The target was an HPt domain-containing protein.

Target sequence: MSAPHLDDRVLASLQEVMEDEYPVLLDTFVLDSEERLRSLHAALQAGDAQALRHTAHSFKGGSSNMGAVLLAGYCKELEESARRGELQRAPALIEQMEREFAIVRILFKQERQRYR

Starting binder sequence: GEEAKLRREYARFKRFSAELAKTIARMYKNNPEGKAFMWPVLDMYKRGLAKRHAERARALGVYIEIL

In silico complex, binder last:
């Protein structure tokens, strides 16, 4: 059971709109997320609160659009902490985002297999 | 050949992208939050497939105009 990781109603809406191109969307999200996680690590290393905020904001949006509700929640927490300049929580939040993304990636791999 | 296959797939992608924008506008015409939710989805789809086609075009040594 993957419900709170993924919102199945969001995914059903995406499937309806995207039809046969739905797997492309899943793949794109995974690739975008990997790039965003790399950017977050770089921003953390640089102590760059604005880069953390910007990347967390866009990652939150992408995660919400794909129904990855827990991941979006962690992105929101990081965005808020970065907006306030409070970076002491950022390493732990990014680690939580990595762990949740790993779960989402597995679930999307399973979802994608239904289209073979 | 491989170039012809790539061009057919890219043409299909361009047609679907144009129709997807119309579909989103139609399905969500009375749901502005849903419409705002779906526009970034369209952008994500277009970006991912454009990147895939560009990579294949480069590997084959052919030129394809990217969206």
């Amino acid at each position: 059971m993957s419900a709170p990781h993924l919102d199945d109603r969001v995914l059903a809406s995406l499937q309806e709109v995207m039809e046969d191109e739905y797997p492309v969307l899943l793949d794109t999200f995974v690739l975008d997320s990997e790039e965003r996680l790399r950017s977050l690590h770089a921003a953390l290393q640089a102590g760059d609160a604005q880069a953390l905020r910007h990347t967390a904001h866009s990652f939150k949006g992408g995660s919400s659009n794909m129904g990855a509700v827990l991941l979006a929640g962690y992105c929101k927490e990081l965005e808020e902490s970065a907006r306030r300049g409070e970076l002491q929580r950022a390493p732990a939040l990014i680690e939580q985002m990595e762990r949740e993304f790993a779960i989402v990636r597995i679930l999307f791999k399973q979802e994608r297999q239904r289209y073979r | 050949g491989e170039e012809a296959k790539l061009r057919r797939e890219y043409a299909r992608f361009k047609r679907f992208s144009a129709e997807l924008a119309k579909t989103i506008a139609r399905m969500y015409k009375n749901n502005p939050e849903g419409k705002a939710f779906m526009w970034p989805v369209l952008d994500m789809y277009k970006r991912g497939l454009a990147k895939r086609h560009a990579e294949r075009a480069r590997a084959l040594g052919v030129y394809i105009e990217i969206l």

All structures here were computed, and the effects on binding are predictions drawn from them that no experiment has tested.

## Design 1: positions 37 and 38

The first design changed phenylalanine 37 and methionine 38, neighbors on the binder's second helix, both to tyrosine. Phe37 had rested against the target's Val10, Ser64 and Asn65, and Met38 against its Leu14 and Val17.

Compared with the starting binder, the pair was predicted to be severely damaging. The variant could not be placed reliably on the target, leaving no new contacts to interpret. A rigid ring with a polar hydroxyl may have fitted poorly where flexible methionine met nonpolar side chains, but either mutation could have been responsible. The starting binder remained the running best.

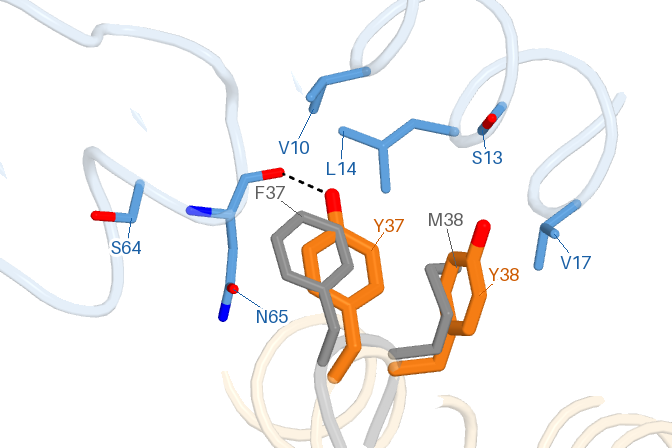
Phenylalanine 37 and methionine 38 to tyrosine near the target's Val10, Leu14, Val17 and Asn65, with old side chains gray, new ones orange and target residues blue. In every panel, a dashed line is a polar contact in that particular model; the text counts only contacts that most of the models share.

## Design 2: position 37

Mutating phenylalanine 37 to glutamine replaced the ring beside the target's Val10, Ser64 and Asn65 with a polar amide. This was predicted to be tolerated, and the running best stood. Gln37 only grazed the target's Asn65. Elsewhere, the binder's Ile24 reached target Val17 and its Met44 lost target Leu25. The aromatic ring therefore seemed dispensable.

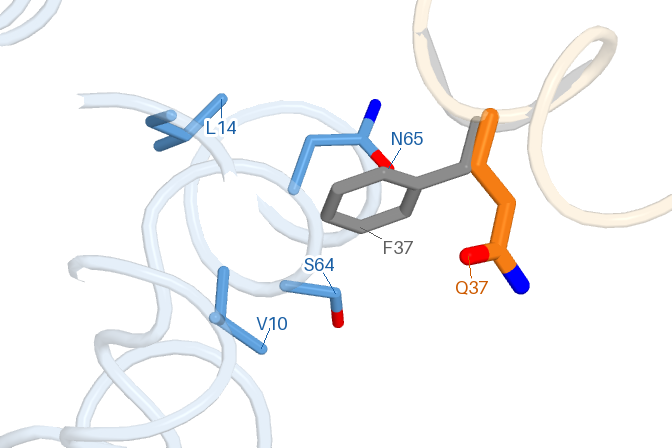
Phenylalanine 37 to glutamine, with the target's Val10, Leu14, Ser64 and Asn65.

## Design 3: position 27

On the binder's first helix, methionine 27, which lay against the target's Glu16 and Val17, was changed to aspartate. The predicted effect was neutral, and the mutation was not kept. Asp27 made no lasting contact with the target, and several other packing contacts shifted or lapsed. That a short, charged side chain could stand in for methionine suggested that this position contributed little.

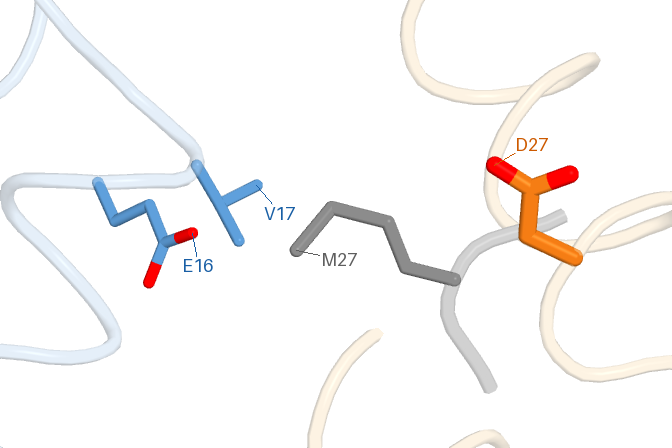
Methionine 27 to aspartate, with the target's Glu16 and Val17.

## Design 4: position 16

Phenylalanine 16 to valine shrank a first-helix side chain that had leaned on the target's Met18 and Glu21. The mutation was predicted to be highly advantageous, and this design became the running best.

Val16 touched only the target's Glu21, but the surrounding packing changed. The binder's Leu20 moved from target Val17 to Glu21, its Ile24 met target Val17, and its Met38 reached target Ser13, while contacts with the target's Ser64 and Leu25 were trimmed. The bulky ring had perhaps kept the helices from settling comfortably against this surface.

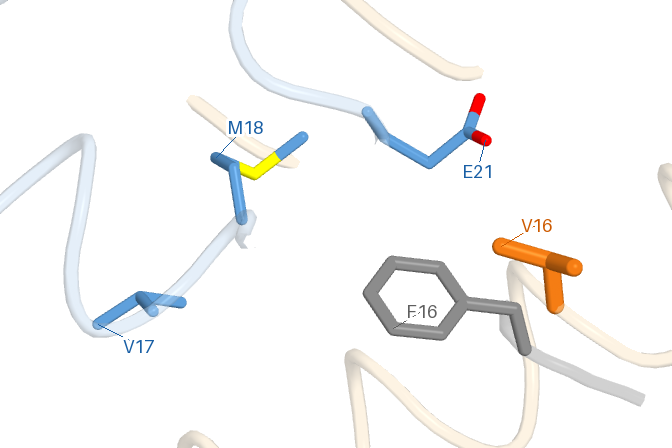
Phenylalanine 16 to valine, with the target's Val17, Met18 and Glu21.

## Design 5: position 44

In the running best, methionine 44 on the second helix touched the target's Phe29 and Met66. Changing it to phenylalanine was predicted to be damaging, so methionine stayed. Phe44 spread across the target's Leu25, Thr28, Phe29 and Asp32 but left Met66, and the binder's Met38 lost target Ser13. These contacts did not clearly explain the result: a wider footprint was no guarantee of a better design.

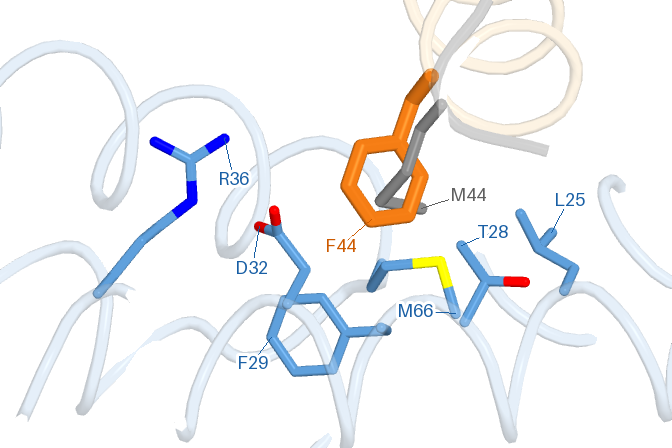
Methionine 44 to phenylalanine, with the target's Leu25, Thr28, Phe29, Asp32 and Met66.

## Design 6: positions 40 and 49

Two second-helix mutations came together, proline 40 to serine and leucine 49 to valine. Pro40 had only brushed the target's Asn65, while Leu49 had sat against its Val24. The combination was predicted to be advantageous, and both mutations joined Val16 in the running best.

Ser40 hydrogen bonded to the target's Asn65, with backbone bonding involved as well, whereas Val49 only skimmed target Val24 and Thr28. The binder's Met44 traded target Phe29 for Leu25, Gly62 and Asn65. Serine offers a hydroxyl and a backbone NH, both of which proline lacks, so it was a plausible source of the gain, although the mutations were not tested separately.

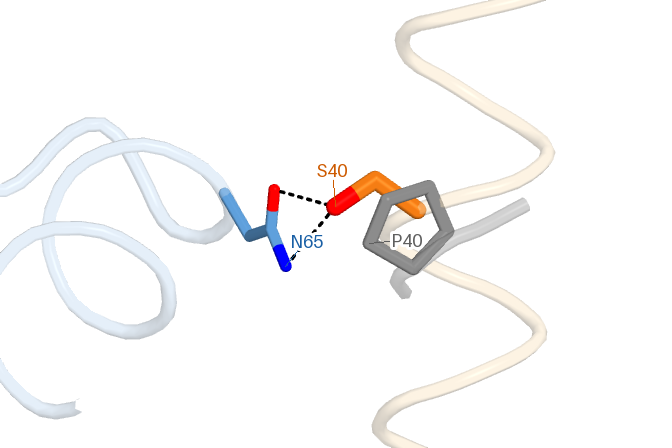
Proline 40 to serine, with the target's Asn65.

## Design 7: positions 20 and 38

Leucine 20 to methionine on the first helix was paired with methionine 38 to leucine on the second. Leu20 had contacted the target's Met18 and Glu21, and Met38 its Ser13, Leu14 and Val17.

The exchange was predicted to be damaging and was dropped. Met20 kept the same partners, but Leu38 reached only target Val17, which the binder's Met27 and Tyr28 no longer touched. Branched leucine may have lacked the reach needed at position 38, though a cost at position 20 could not be excluded.

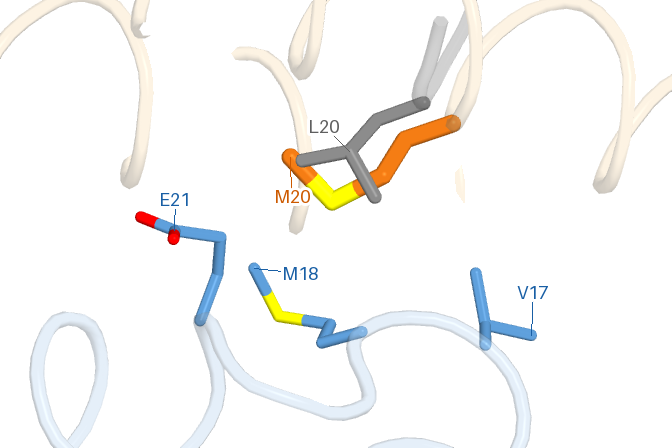
Leucine 20 to methionine, with the target's Val17, Met18 and Glu21.

## Design 8: positions 37 and 40

This design changed phenylalanine 37 to tyrosine and serine 40 to glutamate. Phe37 had touched the target's Val10 and Asn65, and Ser40 had hydrogen bonded to that same asparagine.

Together they were predicted to be tolerated, leaving the running best unchanged. Glu40 made only glancing contact with target Asn65, but Tyr37 lay against the target's Leu14 and Asn65 and hydrogen bonded to the latter's backbone. The new bond may have compensated for those lost with the serine. The result also pointed toward Tyr38 as the likelier problem in design 1.

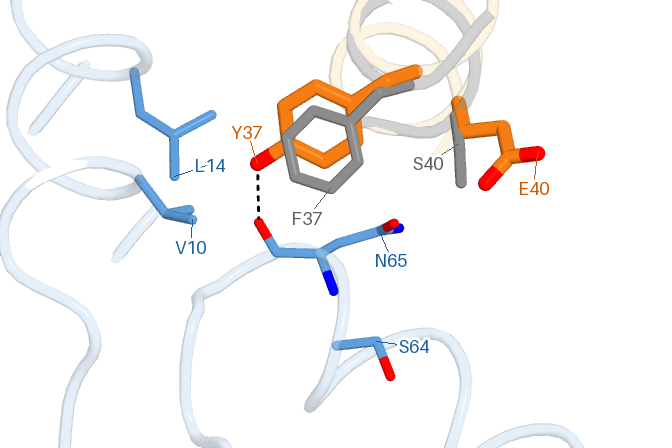
Phenylalanine 37 to tyrosine and serine 40 to glutamate, with the target's Val10, Leu14, Ser64 and Asn65.

## Design 9: positions 28 and 52

Tyrosine 28, a first-helix residue against the target's Val17, became phenylalanine, and arginine 52 on the second helix became tyrosine. Arg52 had rested on target Leu31 and formed a salt bridge, a pairing of opposite charges, with target Asp32.

Predicted binding was essentially unchanged, and neither mutation was kept. Phe28 still met target Val17, suggesting that the hydroxyl was unnecessary. Tyr52 had no stable partner, so the arginine's contacts also appeared expendable.

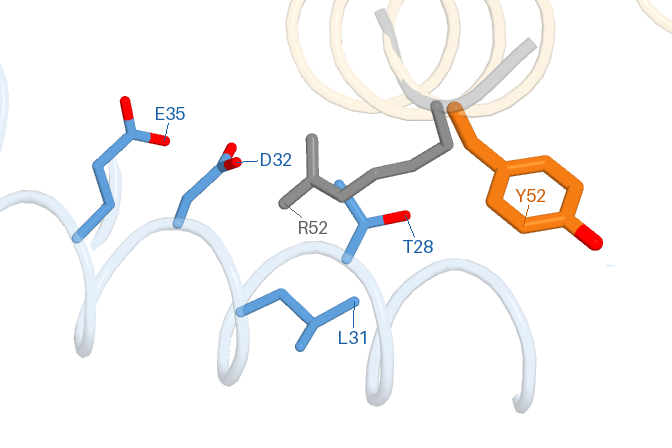
Arginine 52 to tyrosine, with the target's Thr28, Leu31, Asp32 and Glu35.

## Design 10: positions 44 and 52

Methionine 44 to threonine was combined with arginine 52 to asparagine. Met44 had nestled among the target's Leu25, Gly62, Asn65 and Met66, while Arg52 had engaged its Leu31 and Asp32.

The prediction was strongly damaging, and the running best held. Thr44 scarcely reached the target's Thr28, Asp32 and Asn65, Asn52 made no consistent contact, and the backbone hydrogen bond between binder Ser40 and target Asn65 disappeared. Since design 9 had given up the arginine without evident cost, the short side chain at position 44 was the likelier cause.

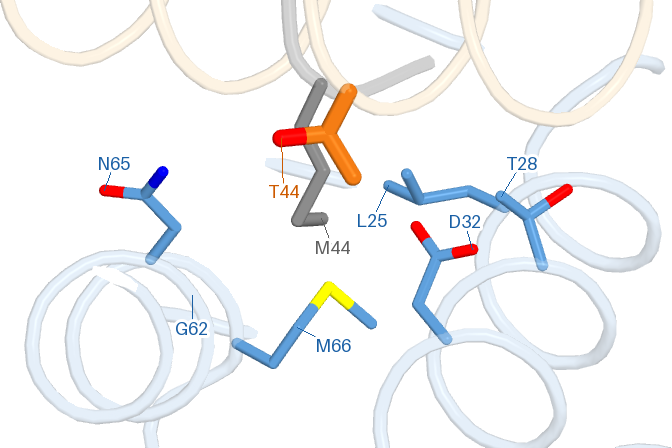
Methionine 44 to threonine, with the target's Leu25, Gly62, Asn65 and Met66.

## Design 11: positions 40 and 44

Here serine 40 became tryptophan and methionine 44 became histidine. The serine had hydrogen bonded to the target's Asn65, and the methionine had touched its Leu25, Gly62, Asn65 and Met66.

This pair was predicted to be very damaging and was discarded. No dependable binding arrangement emerged. The positions lie about one helical turn apart, so a large indole and a polar imidazole may have disrupted the same patch, but their individual effects were unresolved.

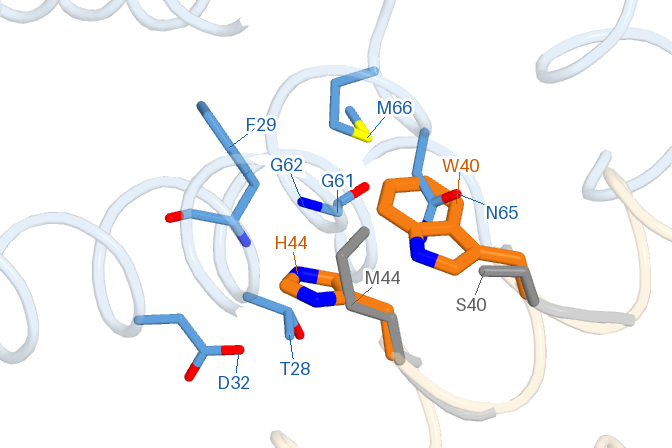
Serine 40 to tryptophan and methionine 44 to histidine, overlaid on the earlier design's pose, with the target's Phe29, Gly62, Asn65 and Met66.

## Design 12: positions 20 and 52

Leucine 20, beside the target's Met18 and Glu21, was mutated to tyrosine, and arginine 52, beside its Leu31 and Asp32, to tryptophan. The two were predicted to be highly damaging, and neither was retained.

Tyr20 touched target Val17 and Met18 but no longer Glu21, Trp52 kept target Leu31 without the salt bridge, and the binder's Met38 lost target Ser13. This partly reversed the repacking of design 4, hinting that a large ring again hindered the first helix, although the tryptophan may have contributed.

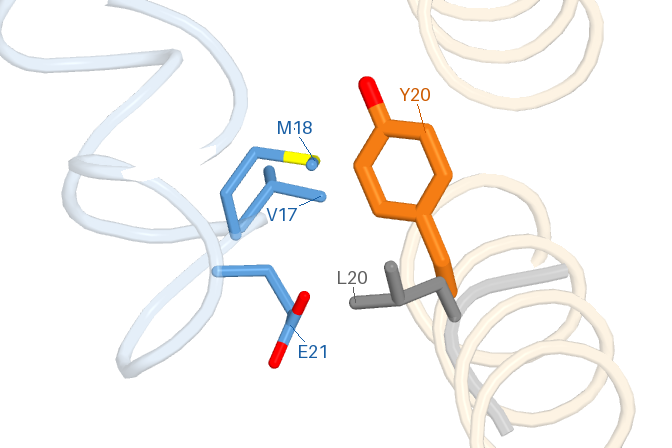
Leucine 20 to tyrosine, with the target's Val17, Met18 and Glu21.

## Design 13: positions 10 and 44

Tyrosine 10 to valine accompanied methionine 44 to phenylalanine. Tyr10, on the first helix, had no regular contact with the target, whereas Met44 had lain against its Leu25, Gly62, Asn65 and Met66. The pair was predicted to be advantageous, and both mutations entered the running best.

Val10 also stayed clear of the target. Phe44 covered the target's Leu25, Thr28, Phe29, Asp32 and Gly62, and the binder's Arg52 exchanged its salt bridge to target Asp32 for packing and a hydrogen bond with Thr28. The same phenylalanine had been predicted to be damaging in design 5, so context appeared to matter. Ser40 and Val49 may have helped accommodate the ring, or Val10 may have acted indirectly.

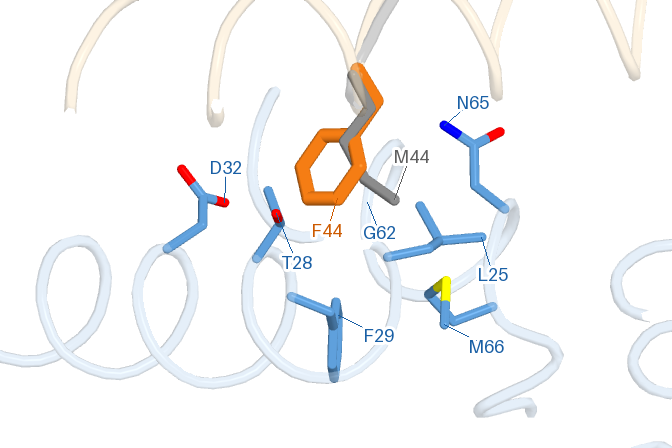
Methionine 44 to phenylalanine, with the target's Leu25, Thr28, Phe29, Asp32 and Gly62.

## Design 14: positions 12 and 38

Arginine 12 on the first helix, which formed a salt bridge with the target's Glu21, became lysine. Methionine 38, in contact with target Ser13, Leu14 and Val17, became arginine.

The effect was predicted to be severely damaging, so the running best was unchanged. The modeled binder found no convincing position on the target. Lysine preserved the charge at position 12, making the new charge beside the target's nonpolar Leu14 and Val17 the more natural suspect.

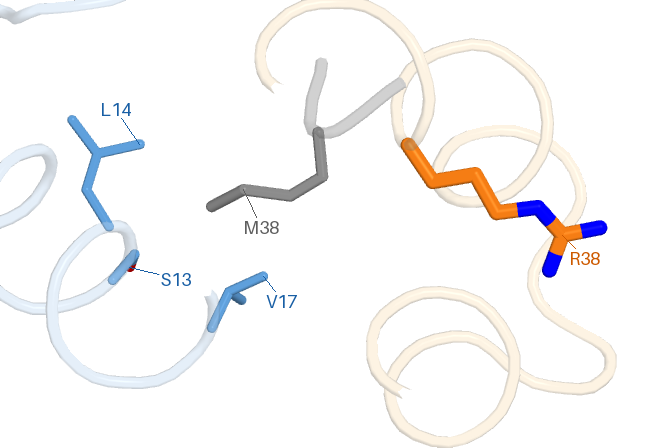
Methionine 38 to arginine, overlaid on the earlier design's pose, with the target's Ser13, Leu14 and Val17.

## Design 15: positions 12 and 38

Arginine 12 to lysine was next paired with methionine 38 to serine, again altering the partners of the target's Glu21 and of its Ser13, Leu14 and Val17. This too was predicted to be strongly damaging and was set aside.

Once more the binder's placement was uncertain. Serine was probably too small and polar to replace methionine's packing. However, both designs shared Lys12, so a need for arginine there could not be ruled out.

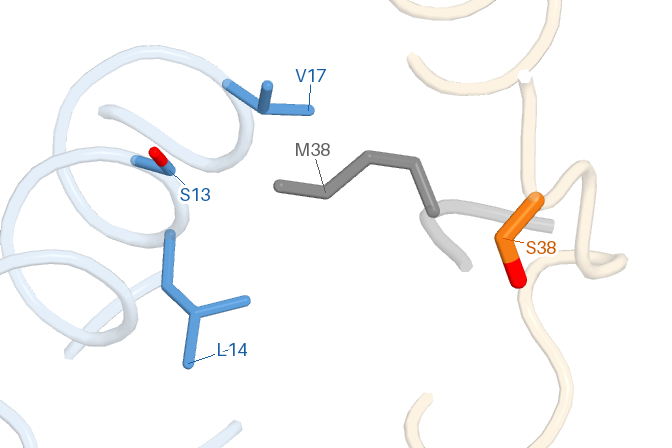
Methionine 38 to serine, overlaid on the earlier design's pose, with the target's Ser13, Leu14 and Val17.

## Design 16: positions 23 and 27

Threonine 23 and methionine 27 on the first helix were both changed to lysine. Thr23 had lightly touched the target's Val17, and Met27 had rested on its Glu16 and Val17.

The lysines were predicted to be tolerated but were not carried forward. Lys23 met target Val17, hydrogen bonded to the backbone of Glu16 and Val17, and formed a salt bridge with Glu19. Lys27 kept methionine's partners and added a salt bridge to target Glu16. These polar contacts may have only repaid the cost of displacing water and immobilizing flexible side chains.

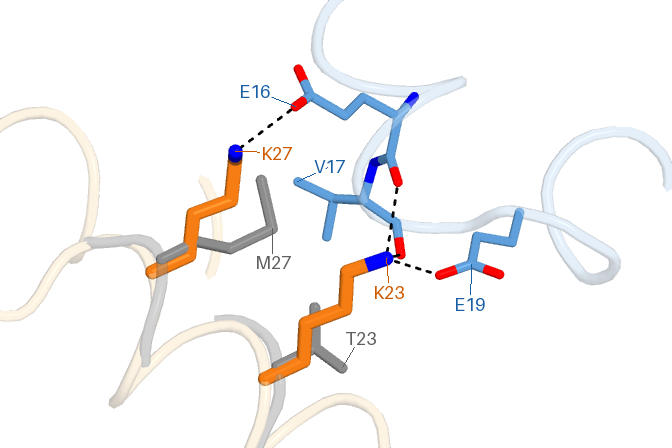
Threonine 23 and methionine 27 to lysine, with the target's Glu16, Val17 and Glu19.

## Design 17: positions 44 and 49

Phenylalanine 44 to serine came with valine 49 to isoleucine. Phe44 had spanned the target's Leu25, Thr28, Phe29, Asp32 and Gly62, while Val49 had just reached its Val24 and Thr28.

A heavily damaging effect was predicted, and both mutations were dropped. Ile49 settled against target Val24, but Ser44 only grazed target Thr28 and Asp32, and the binder's Arg52 lost its packing on that threonine. As in design 10, a small polar residue at position 44 probably left too much space unfilled.

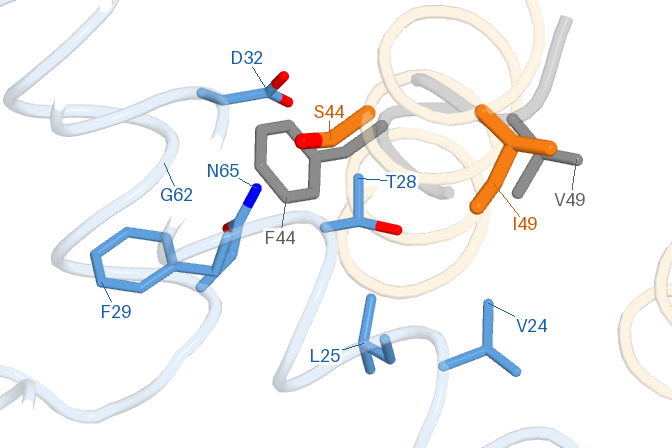
Phenylalanine 44 to serine and valine 49 to isoleucine, with the target's Val24, Leu25, Thr28, Phe29 and Asp32.

## Design 18: position 51

Lysine 51 on the second helix formed a salt bridge with the target's Glu35 while lying close to its positively charged Arg36. Mutation to asparagine was predicted to be neutral, and the lysine stayed. Asn51 had no persistent target contact. Removing the charge eliminated both an attraction and a repulsion, which may have roughly canceled.

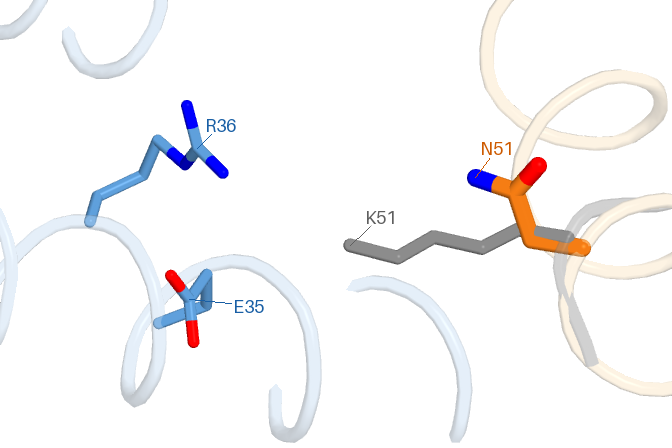
Lysine 51 to asparagine, with the target's Glu35 and Arg36.

## Design 19: positions 14 and 27

On the first helix, lysine 14 became isoleucine and methionine 27 became leucine. Lys14 had no settled target partner, and Met27 had touched target Glu16 and Val17. The pair was predicted to be tolerated and did not displace the running best. Ile14 remained out of contact, and Leu27 kept only target Glu16, consistent with the permissiveness of position 27 in earlier designs.

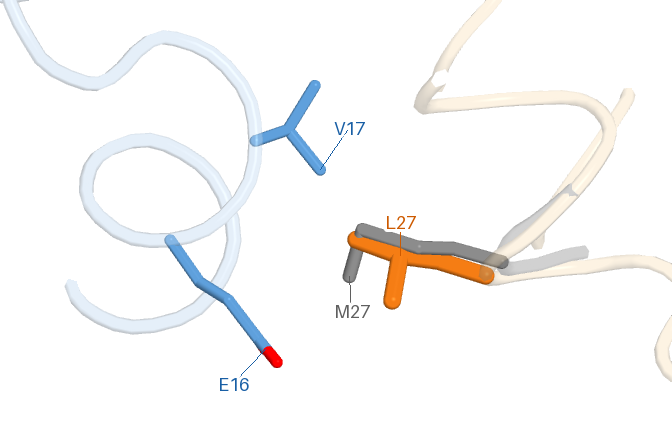
Methionine 27 to leucine, with the target's Glu16 and Val17.

## The overall best

Design 13 was the best overall. It carried tyrosine 10 to valine, phenylalanine 16 to valine, proline 40 to serine, methionine 44 to phenylalanine and leucine 49 to valine. Together these were predicted to be highly advantageous relative to the start, and the interface was modeled with confidence.

Final binder sequence: GEEAKLRREVARFKRVSAELAKTIARMYKNNPEGKAFMWSVLDFYKRGVAKRHAERARALGVYIEIL

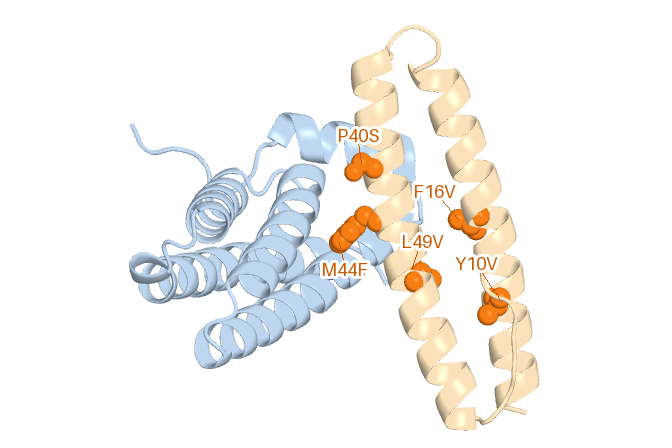
The whole final complex, with the target pale blue, the binder pale orange and side chains that differ from the start as orange spheres.

## What the predictions favored

The predictions favored a largely nonpolar face on the binder's second helix. Methionine was preferred at position 38, against the target's Ser13, Leu14 and Val17, although it was never replaced alone. Position 44 suited a substantial hydrophobic side chain near target Leu25 and Phe29, either methionine or phenylalanine depending on context. Hydrogen bonding to target Asn65, as from binder Ser40, also appeared useful. The binder's Val41 touched target Leu14, Leu25 and Asn65, and its Tyr45 touched target Met18, Glu21 and Val24, but neither was varied.

On the first helix, the clearest preference was for valine over phenylalanine at position 16. The best design also kept Leu20 against target Met18 and Glu21, and Arg12 paired with that glutamate. Binder positions 23, 27, 28, 37 and 51 accepted substitutions, as did 52 in one design, and extra salt bridges to target Glu16 and Glu19 brought no predicted gain.

The predictions argued against a bulky ring at binder position 16 and, less certainly because the mutations came in pairs, against tyrosine at 20, tryptophan at 40, small or polar residues at 44, and replacing Met38.